The starting design is an 86-residue helical minibinder that lies against its target, Abnormal eversion of vulva protein 20, mainly through its fourth helix.

Target sequence: MLSILRKARLKDKEMRILMLGLDNAGKTTIVKRIMNEDVNSVSPTLGFIIKTIEYDGYKLNIWDVGGQKTLRTYWKNYFEKTDTLIWVVDSTDRERLDDCRKELKGLLLEEAFGANCSRYMQRLMGASLLVFKNKSDVAGSLSDDEIRRGLELDSITTHRWHIMTCSAMTGLNLEEGLRWVVQDARDRLFLF

Starting design: GNEEKLKKKLRKMLREAFKGEGKVIINLLMEVKGISLKEAEKIVDDTIKKEVGKFNEDILKELLSPEGFEDLFVYIQQDVLIIIHN

Predicted structure:
Amino acid sequence: MLSILRKARLKDKEMRILMLGLDNAGKTTIVKRIMNEDVNSVSPTLGFIIKTIEYDGYKLNIWDVGGQKTLRTYWKNYFEKTDTLIWVVDSTDRERLDDCRKELKGLLLEEAFGANCSRYMQRLMGASLLVFKNKSDVAGSLSDDEIRRGLELDSITTHRWHIMTCSAMTGLNLEEGLRWVVQDARDRLFLF
Amino acid sequence: GNEEKLKKKLRKMLREAFKGEGKVIINLLMEVKGISLKEAEKIVDDTIKKEVGKFNEDILKELLSPEGFEDLFVYIQQDVLIIIHN
């Protein structure tokens, strides 16, 4: 059933994108750069903001969430049914790389409890993952390989994923990221 | 025909869901847009009509199942949140 509604929305070239990352990873700056405008980072009333852009004929609804409390509050209704998760990583912040991995894995898996199940349940069913390795313009930033290993991306077998070097400051590869998102959507429709 | 009967049933079920679990969306719409309950319900009802109107009888039958209904309800809540941000 979910696949029926998702297929219908993707055939209409409409996508829901969740943009997340640890605090100060550069999510809001990426959104501002993509929109080419000065936008508020978070709605004071809601704790998140939705920005709509058109790219390559697709209508992309980008959800920029301000914090974990907001994410938990609205998870069931708004975030679990996402088409693409964009996970923004501060490539200069080696010290928080473990925390970054733990948060990402928590979004993709939910620990089953009380049902005698010792396995995690898969989350974000049907979504693809784009990792934006942000702040790559800064000298000494972590390499793609270091981020790939630190986040343990190769262990992710339940979601199609891609890592992309980018910079919100310079605009590097932000459009390339959108192109990947759109091409990934086309690939999902073509194969199913 | 039977398609219109299915649409009416589905719309009624969705309206009731927004009075229950979806009340948070109604309240957010009222707060952010500064509108009355009746005005917020109208916006939600128009969104429901638009989405339900897209589907033929075969799909409507699937959306009336518990799993199909839950998915549709989630998508409509997302549509209203996009309206709130516009």
């Amino acid at each position: 059933m979910l696949s029926i509604l998702r297929k219908a929305r993707l055939k209409d070239k409409e996508m829901r994108i969740l943009m997340l990352g640890l605090d100060n990873a550069g999510k809001t700056t990426i959104v501002k750069r993509i929109m080419n405008e000065d936008v508020n980072s978070v709605s004071p009333t809601l704790g998140f903001i939705i920005k709509t852009i058109e790219y390559d004929g697709y209508k992309l609804n980008i959800w920029d969430v301000g914090g974990q409390k907001t994410l938990r509050t609205y998870w069931k209704n708004y975030f679990e049914k996402t088409d693409t998760l964009i996970w923004v990583v501060d490539s200069t912040d080696r010290e928080r790389l473990d925390d970054c991995r733990k948060e990402l894995k928590g979004l993709l898996l939910e620990e089953a409890f009380g049902a005698n199940c010792s396995r995690y349940m898969q989350r974000l069913m049907g979504a693809s993952l784009l990792v934006f390795k942000n702040k790559s313009d800064v000298a000494g930033s972590l390499s793609d390989d270091e981020i790939r290993r630190g986040l343990e991306l190769d262990s992710i077998t339940t979601h199609r994923w891609h890592i992309m070097t980018c910079s919100a400051m310079t605009g590097l590869n932000l459009e390339e990221g959108l192109r990947w998102v759109v091409q990934d959507a086309r690939d999902r429709l073509f194969l199913f | 025909g039977n398609e219109e009967k299915l649409k009416k049933k589905l719309r009624k079920m969705l309206r009731e869901a927004f009075k229950g679990e979806g009340k948070v969306i109604i309240n957010l719409l009222m707060e952010v847009k500064g509108i009355s309950l009746k005005e917020a319900e109208k916006i939600v009802d128009d969104t429901i009509k638009k989405e339900v109107g897209k589907f033929n009888e075969d799909i409507l039958k699937e959306l009336l199942s518990p799993e199909g209904f839950e998915d549709l309800f989630v998508y409509i809540q997302q549509d209203v949140l996009i309206i709130i941000h516009n």

All structures here are computed, and each gain, loss or preservation of binding is likewise calculated rather than measured.

Early in helix 4, the binder's Asp71 and Tyr75 meet the target's N-terminal helix, joined by Phe55 and Leu63 from elsewhere in the binder. Midway along, Gln78 and Asp79 engage target Arg16. Near the end, Leu81, Ile82 and His85 rest on strands bearing the target's Phe48, Ile50 and Trp63. Every mutation below is in the binder, and each mutant is built on and compared with the running best, initially this design.

The first mutant, p.Tyr75His + p.His85Phe, is predicted to bind far worse. Tyr75 originally lies against target Leu2, Leu5 and Arg9, while His85 hydrogen-bonds to the backbone of target Phe48. A phenylalanine side chain cannot make that bond, which may matter, but the mutant has no reliable modelled placement and the two effects cannot be separated.

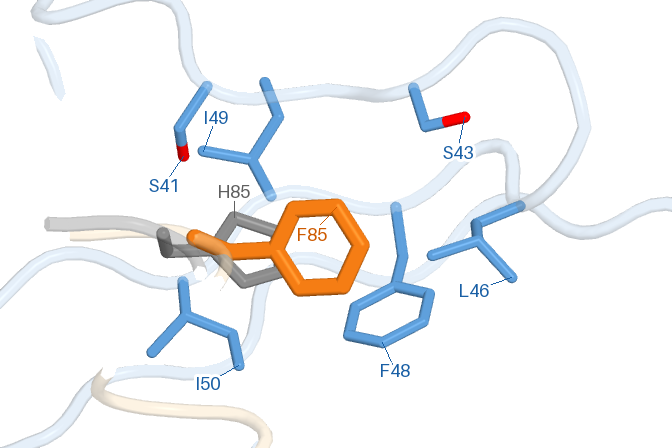
The p.His85Phe site, with the old side chain in gray, the new one in orange, and target residues including Leu46, Phe48 and Ile50 in blue. The close-ups each come from a single predicted structure, whose polar contacts are dashed; the discussion ignores those that don't recur across predictions.

With p.Leu63Ile + p.Ile82Thr, the design is less likely to bind, by the model. Leu63 normally touches target Leu5, and Ile82 sits against target Ile50 and Asn61. Moving the branch point of one side chain and making the other smaller and more polar could loosen either patch, though the new contacts are uncertain.

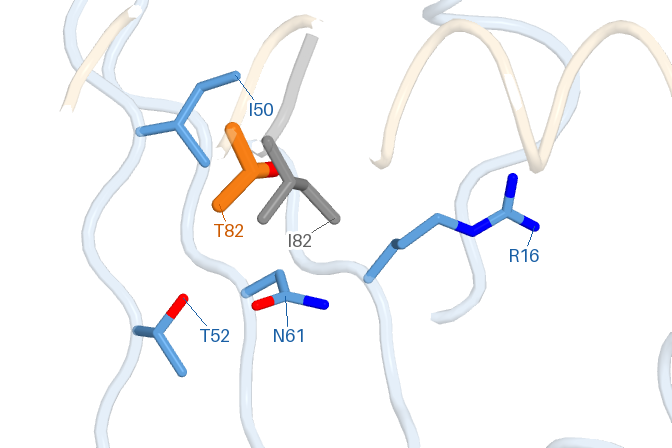
The p.Ile82Thr site beside target Arg16, Ile50, Thr52 and Asn61.

The pair p.Gln78Ile + p.Asp79His is predicted to bind worse. Gln78 hydrogen-bonds to the target's Arg16 and Tyr78 backbone, and Asp79 forms salt bridges with target Arg9 and Arg16. No dependable structure emerges, but removing both an amide and a negative charge plausibly weakens this polar network.

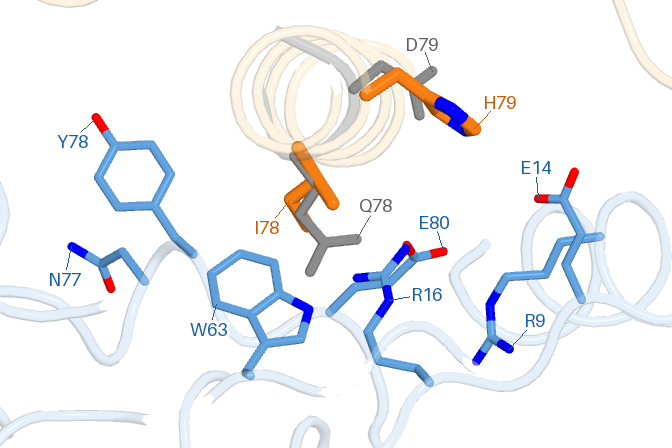
The mutations p.Gln78Ile + p.Asp79His among target Arg9, Glu14, Arg16, Trp63 and Tyr78.

For p.Glu67Trp + p.His85Arg, predicted binding is far worse. Glu67 only grazes target Met1, whereas His85 nestles among target Leu46, Phe48, Ile49 and Ile50. A long, charged arginine may suit that nonpolar surface poorly. The model cannot settle on a bound arrangement, however, and the tryptophan could also contribute.

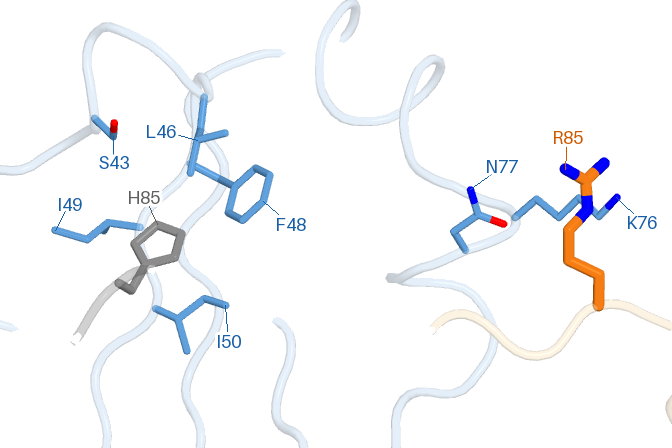
The p.His85Arg site near target Leu46, Phe48 and Ile50, with the mutant overlaid on the earlier design's pose.

Introducing p.Leu81Tyr + p.Ile82Gln makes the design far less likely to bind, by the model. Leu81 fits against the target's aromatic Phe48, Trp63 and Tyr78, with Ile82 covering target Ile50 alongside. Tyrosine might crowd the rings, and glutamine brings a polar group to a hydrophobic contact, but there is no trustworthy structure to confirm either idea.

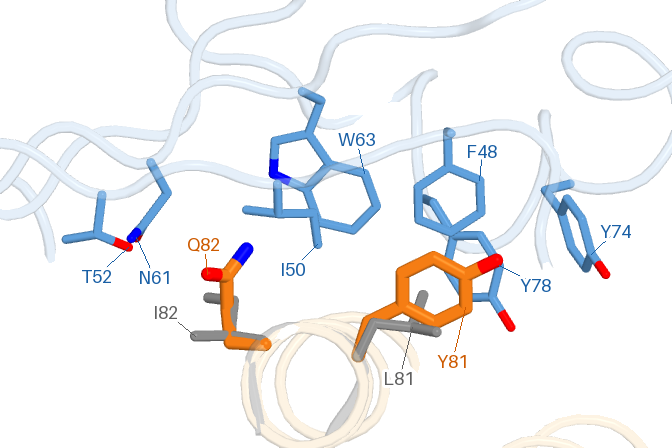
The mutant p.Leu81Tyr + p.Ile82Gln laid onto the earlier design's pose, beside target Phe48, Ile50, Trp63 and Tyr78.

The mutant p.Ser65Lys + p.Tyr75Asn is predicted to bind about as well as the running best, and is not carried forward. Ser65 brushes target Met1, and lysine there finds no lasting partner. Asn75 keeps tyrosine's contact with target Leu5, gives up packing against Leu2 and Arg9, and hydrogen-bonds to Arg9 and Arg16.

Meanwhile, target Arg9 loses its salt bridges to binder Glu51 and Asp79, but also escapes the like charge of binder Lys54. These gains and losses may roughly cancel.

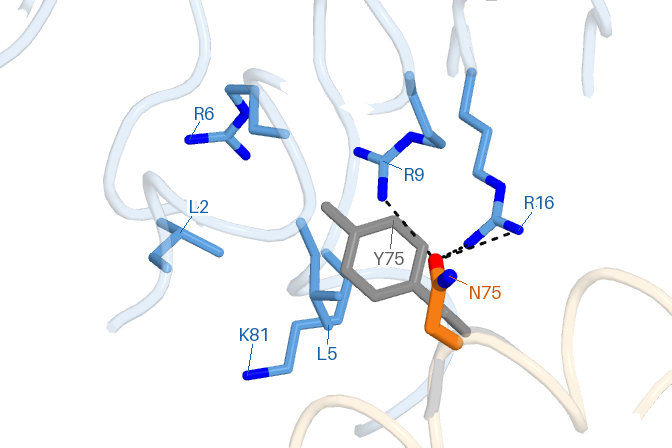
The p.Tyr75Asn site with target Leu2, Leu5, Arg9 and Arg16.

Combining p.Asp79Asn + p.Leu81Val gives a design predicted to bind worse. Asparagine retains the shape of Asp79 but lacks the charge that pairs with target Arg9 and Arg16, while valine has less reach than leucine toward target Phe48 and Trp63. Either could be costly, and the mutant's own contacts remain unresolved.

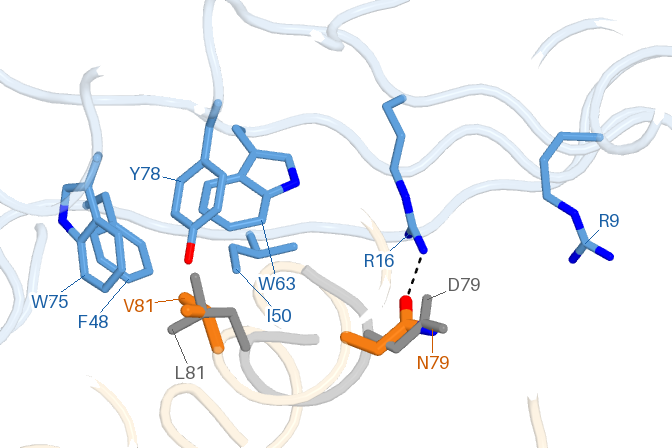
The mutations p.Asp79Asn + p.Leu81Val facing target Arg9, Arg16, Phe48 and Trp63.

By the model, p.Leu63Tyr + p.Leu81Ser is far less likely to bind. A bulky ring replaces the leucine against target Leu5, and a small polar serine replaces the one in the target's aromatic patch. Lost hydrophobic burial at position 81 is a reasonable suspect, though only an inference without a credible bound structure.

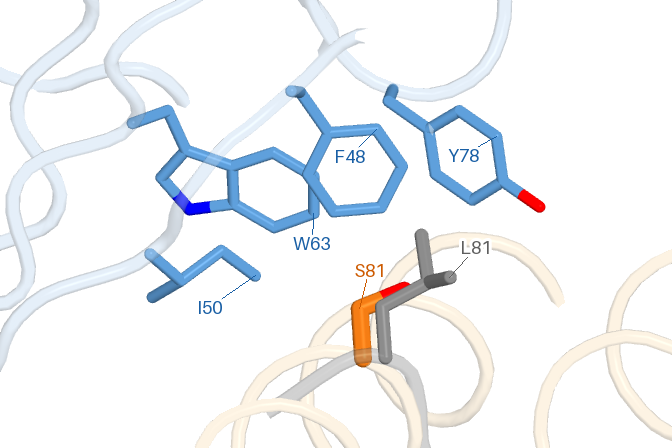
The p.Leu81Ser site opposite target Phe48, Ile50, Trp63 and Tyr78.

The mutant p.Phe55Asn + p.Asp71Gly is predicted to bind far worse. Phe55 leans on target Leu5, and Asp71 both hydrogen-bonds to the backbone of target Leu2 and pairs with target Lys81. The new geometry is uncertain, but both mutations remove groups that hold the target's N-terminal helix, and flexible glycine may also destabilize binder helix 4.

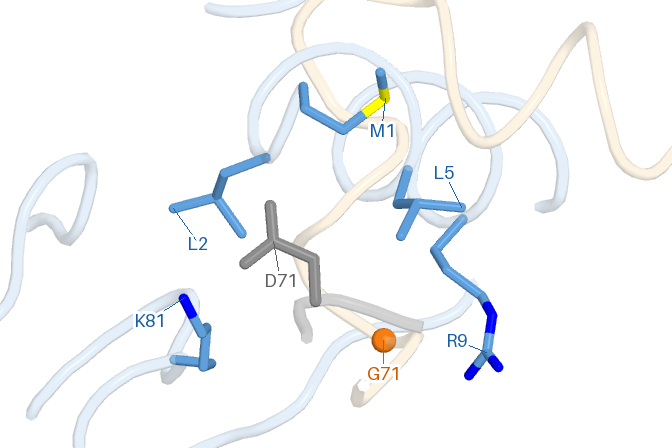
The p.Asp71Gly site near target Met1, Leu2 and Lys81, with the mutant superposed on the earlier design's pose.

With p.Glu21Trp + p.His85Tyr, predicted binding is worse. Glu21, in helix 1, has no persistent target contact, so suspicion falls more naturally on position 85. Tyrosine may be too long to reproduce histidine's bond to the target's Phe48 backbone, although the model offers no firm placement to check.

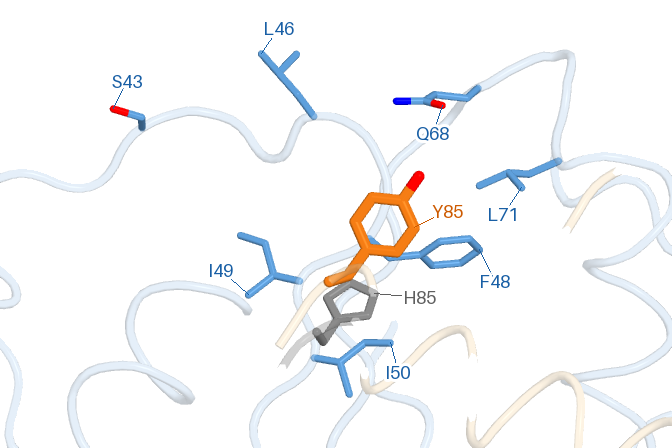
The p.His85Tyr site with target Leu46, Phe48, Ile49 and Ile50.

The pair p.Ile59Glu + p.Tyr75His is predicted to bind better and becomes the running best, so both mutations are carried forward. In helix 3, Ile59 has no steady partner, but Glu59 rests against target Ile4, which binder Phe55 now reaches too. His75 gives up tyrosine's contact with target Leu2, stays against Leu5 and Arg9, and adds hydrogen bonds to Arg9 and Arg16.

As with Asn75, target Arg9 parts from binder Glu51, Lys54 and Asp79. Histidine may offer asparagine's polar bonding while retaining a ring for packing, but the gain could also come from Glu59. The result does suggest that His75 was not the main problem in the first mutant.

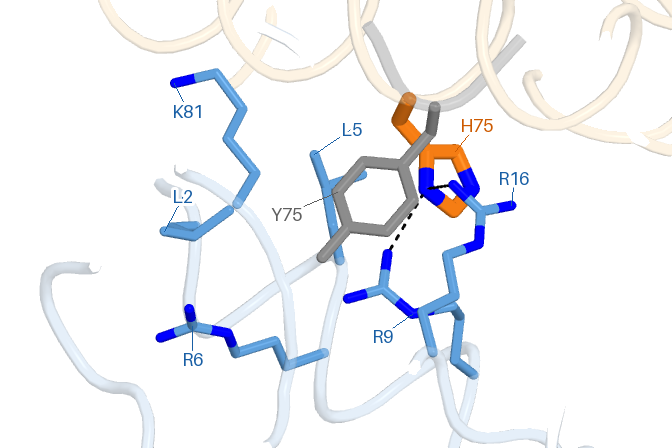
The p.Tyr75His site among target Leu2, Leu5, Arg9 and Arg16.

On this background, p.Val24Glu + p.His85Phe is far less likely to bind, by the model. Glu24 presses against target Tyr74, which valine only skims. In the running best, His85 hydrogen-bonds to the backbone of target Ile50. Phe85 contacts target Ser43, Leu46, Phe48 and Ile50 but loses that bond. New contacts from binder Leu63 to target Ile4 and binder Asn86 to target Thr52 apparently cannot offset the missing bond, the charge beside an aromatic ring, or both.

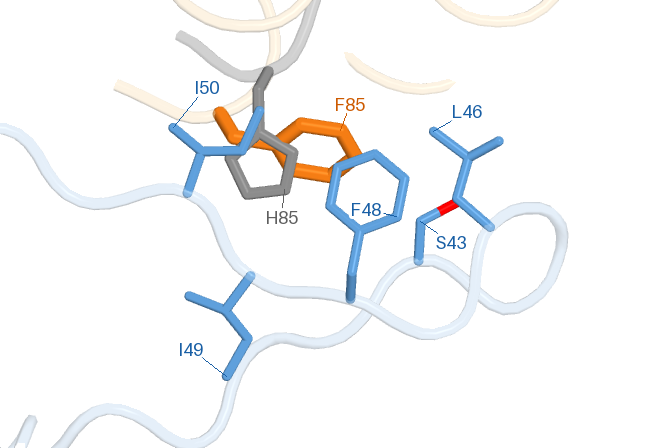
The p.His85Phe site against target Ser43, Leu46, Phe48, Ile49 and Ile50.

The mutant p.Ser65Lys + p.His85Phe is predicted to bind worse. Lys65 makes no stable contact, and Phe85 again packs against the target without the backbone bond. Binder Asn86 gains its bond to target Thr52, but binder Val74 and Leu81 lose touch with target Lys81 and Phe48, respectively. Phe85 has now fared poorly with three different partner mutations, which points to it as the likely liability.

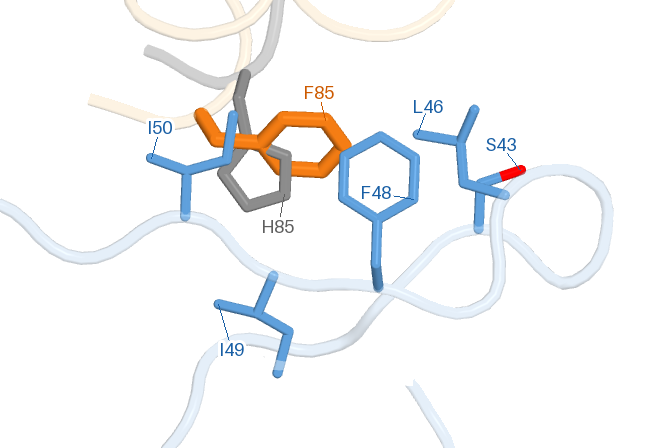
A view of p.His85Phe with target Leu46, Phe48, Ile49 and Ile50.

Introducing p.Ile25Val + p.Gln77Val makes the design far more likely to bind, by the model, and both mutations join the running best. In helix 1, Ile25 makes only glancing contact with target Tyr78, whereas Val25 settles against target Trp75. In helix 4, Val77 gives up glutamine's hydrogen bond to target Tyr78 but still lies against that residue. Binder Ile82 gains contact with target Arg16, while binder Leu81 leaves target Tyr78.

Compact nonpolar side chains may let these helices fit the aromatic surface more snugly, though neither valine can be credited alone. Losing a hydrogen bond need not be costly, since polar groups must shed water to form one.

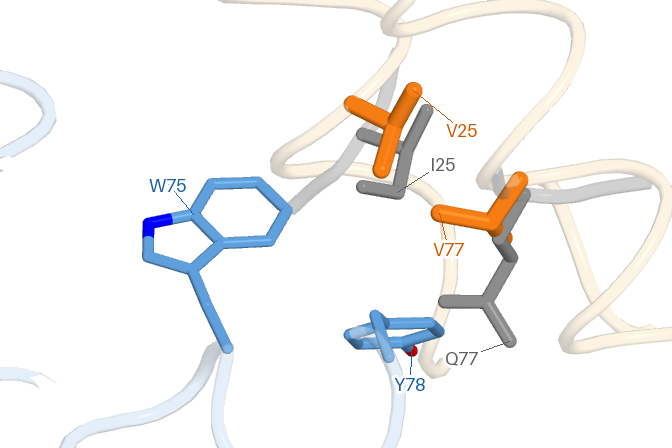
The mutations p.Ile25Val + p.Gln77Val beside target Trp75 and Tyr78.

For p.Glu62Trp + p.Ile82Arg, predicted binding is far worse. Glu62 touches target Ile4, and Ile82 is tucked against target Arg16, Ile50 and Asn61. Arginine at position 82 would put a positive charge near target Arg16, and tryptophan adds considerable bulk to helix 3. Repulsion and crowding are plausible, but the mutant cannot be placed with confidence.

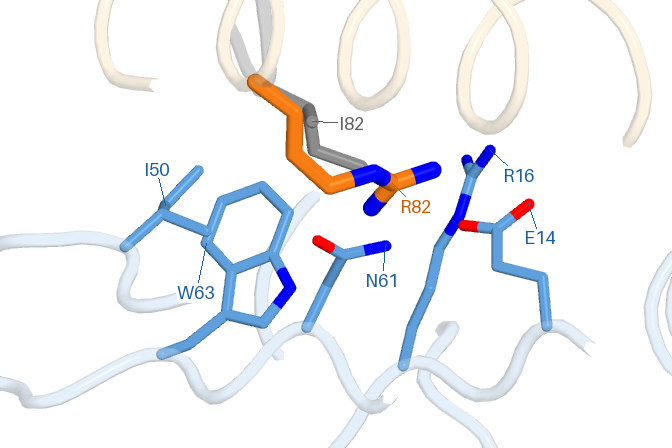
The p.Ile82Arg site near target Arg16, Ile50 and Asn61, with the mutant overlaid on the earlier design's pose.

By the model, p.His75Phe + p.Val77Gln is far less likely to bind. Phe75 touches target Leu2, Leu5, Arg9 and Lys81 and keeps its backbone bond to Arg16, but loses histidine's side-chain bonds to both arginines. Gln77 regains its bond to target Tyr78. Binder Asp71 loses its bond to the target's Leu2 backbone, and binder Leu81 shifts from target Trp75 to Tyr78. The weakened polar network and the reversal at position 77 may both contribute.

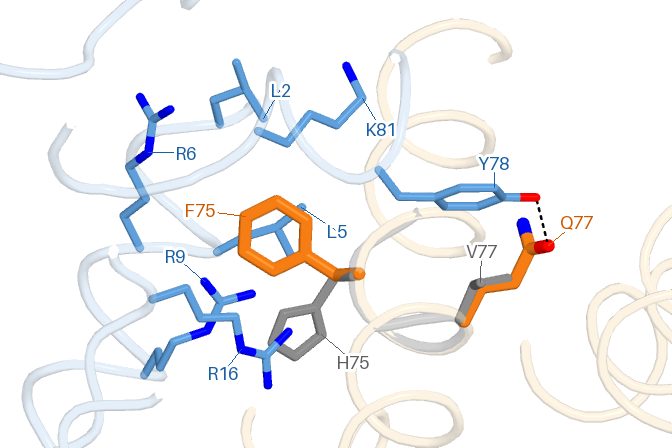
The mutations p.His75Phe + p.Val77Gln with target Leu5, Arg9, Arg16 and Tyr78.

The pair p.Val24Tyr + p.Glu59Phe is predicted to bind far worse. In the running best, Val24 lies against target Tyr74 and Glu59 against target Ile4. Large rings might overfill either site, but with no reliable structure, the contacts cannot explain the result.

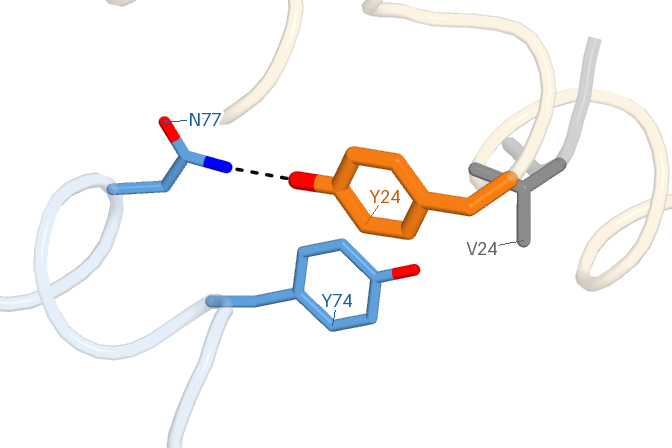
The p.Val24Tyr site next to target Tyr74 and Asn77.

The best design overall carries p.Ile25Val + p.Ile59Glu + p.Tyr75His + p.Gln77Val. It is predicted to bind far better than the starting design, and its interface is modelled with confidence.

Final design: GNEEKLKKKLRKMLREAFKGEGKVVINLLMEVKGISLKEAEKIVDDTIKKEVGKFNEDELKELLSPEGFEDLFVHIVQDVLIIIHN

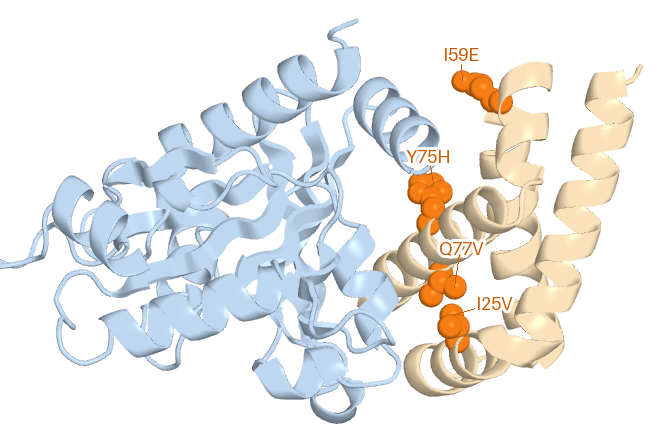
The whole final complex, with the target in pale blue, the binder in pale orange and the side chains that differ from the start as orange spheres.

For this target, the predictions favor a binder whose fourth helix combines a polar network with well-fitted hydrophobic contacts, although paired mutations make each positional preference an inference. The polar part uses Asp71 against the target's Leu2 backbone and Lys81, a hydrogen-bonding histidine at 75 against target Arg9 and Arg16, and Gln78 and acidic Asp79 at target Arg16. The hydrophobic part uses small valines at 24, 25 and 77 against target Tyr74, Trp75 and Tyr78, with larger aliphatic side chains at 81 and 82 over target Phe48, Trp63 and Ile50. Binder Phe55, Glu59 and Leu63 cover target Ile4 and Leu5, while binder His85 supplies both packing and a hydrogen bond to the backbone of a target strand.

The predictions argue against replacing His85 with phenylalanine, tyrosine or arginine, resizing Leu81, putting polar or charged groups at 82, or stripping the polar groups that meet the target's arginines. They favor side chains matched in size and hydrogen bonding to each patch over added aromatic bulk.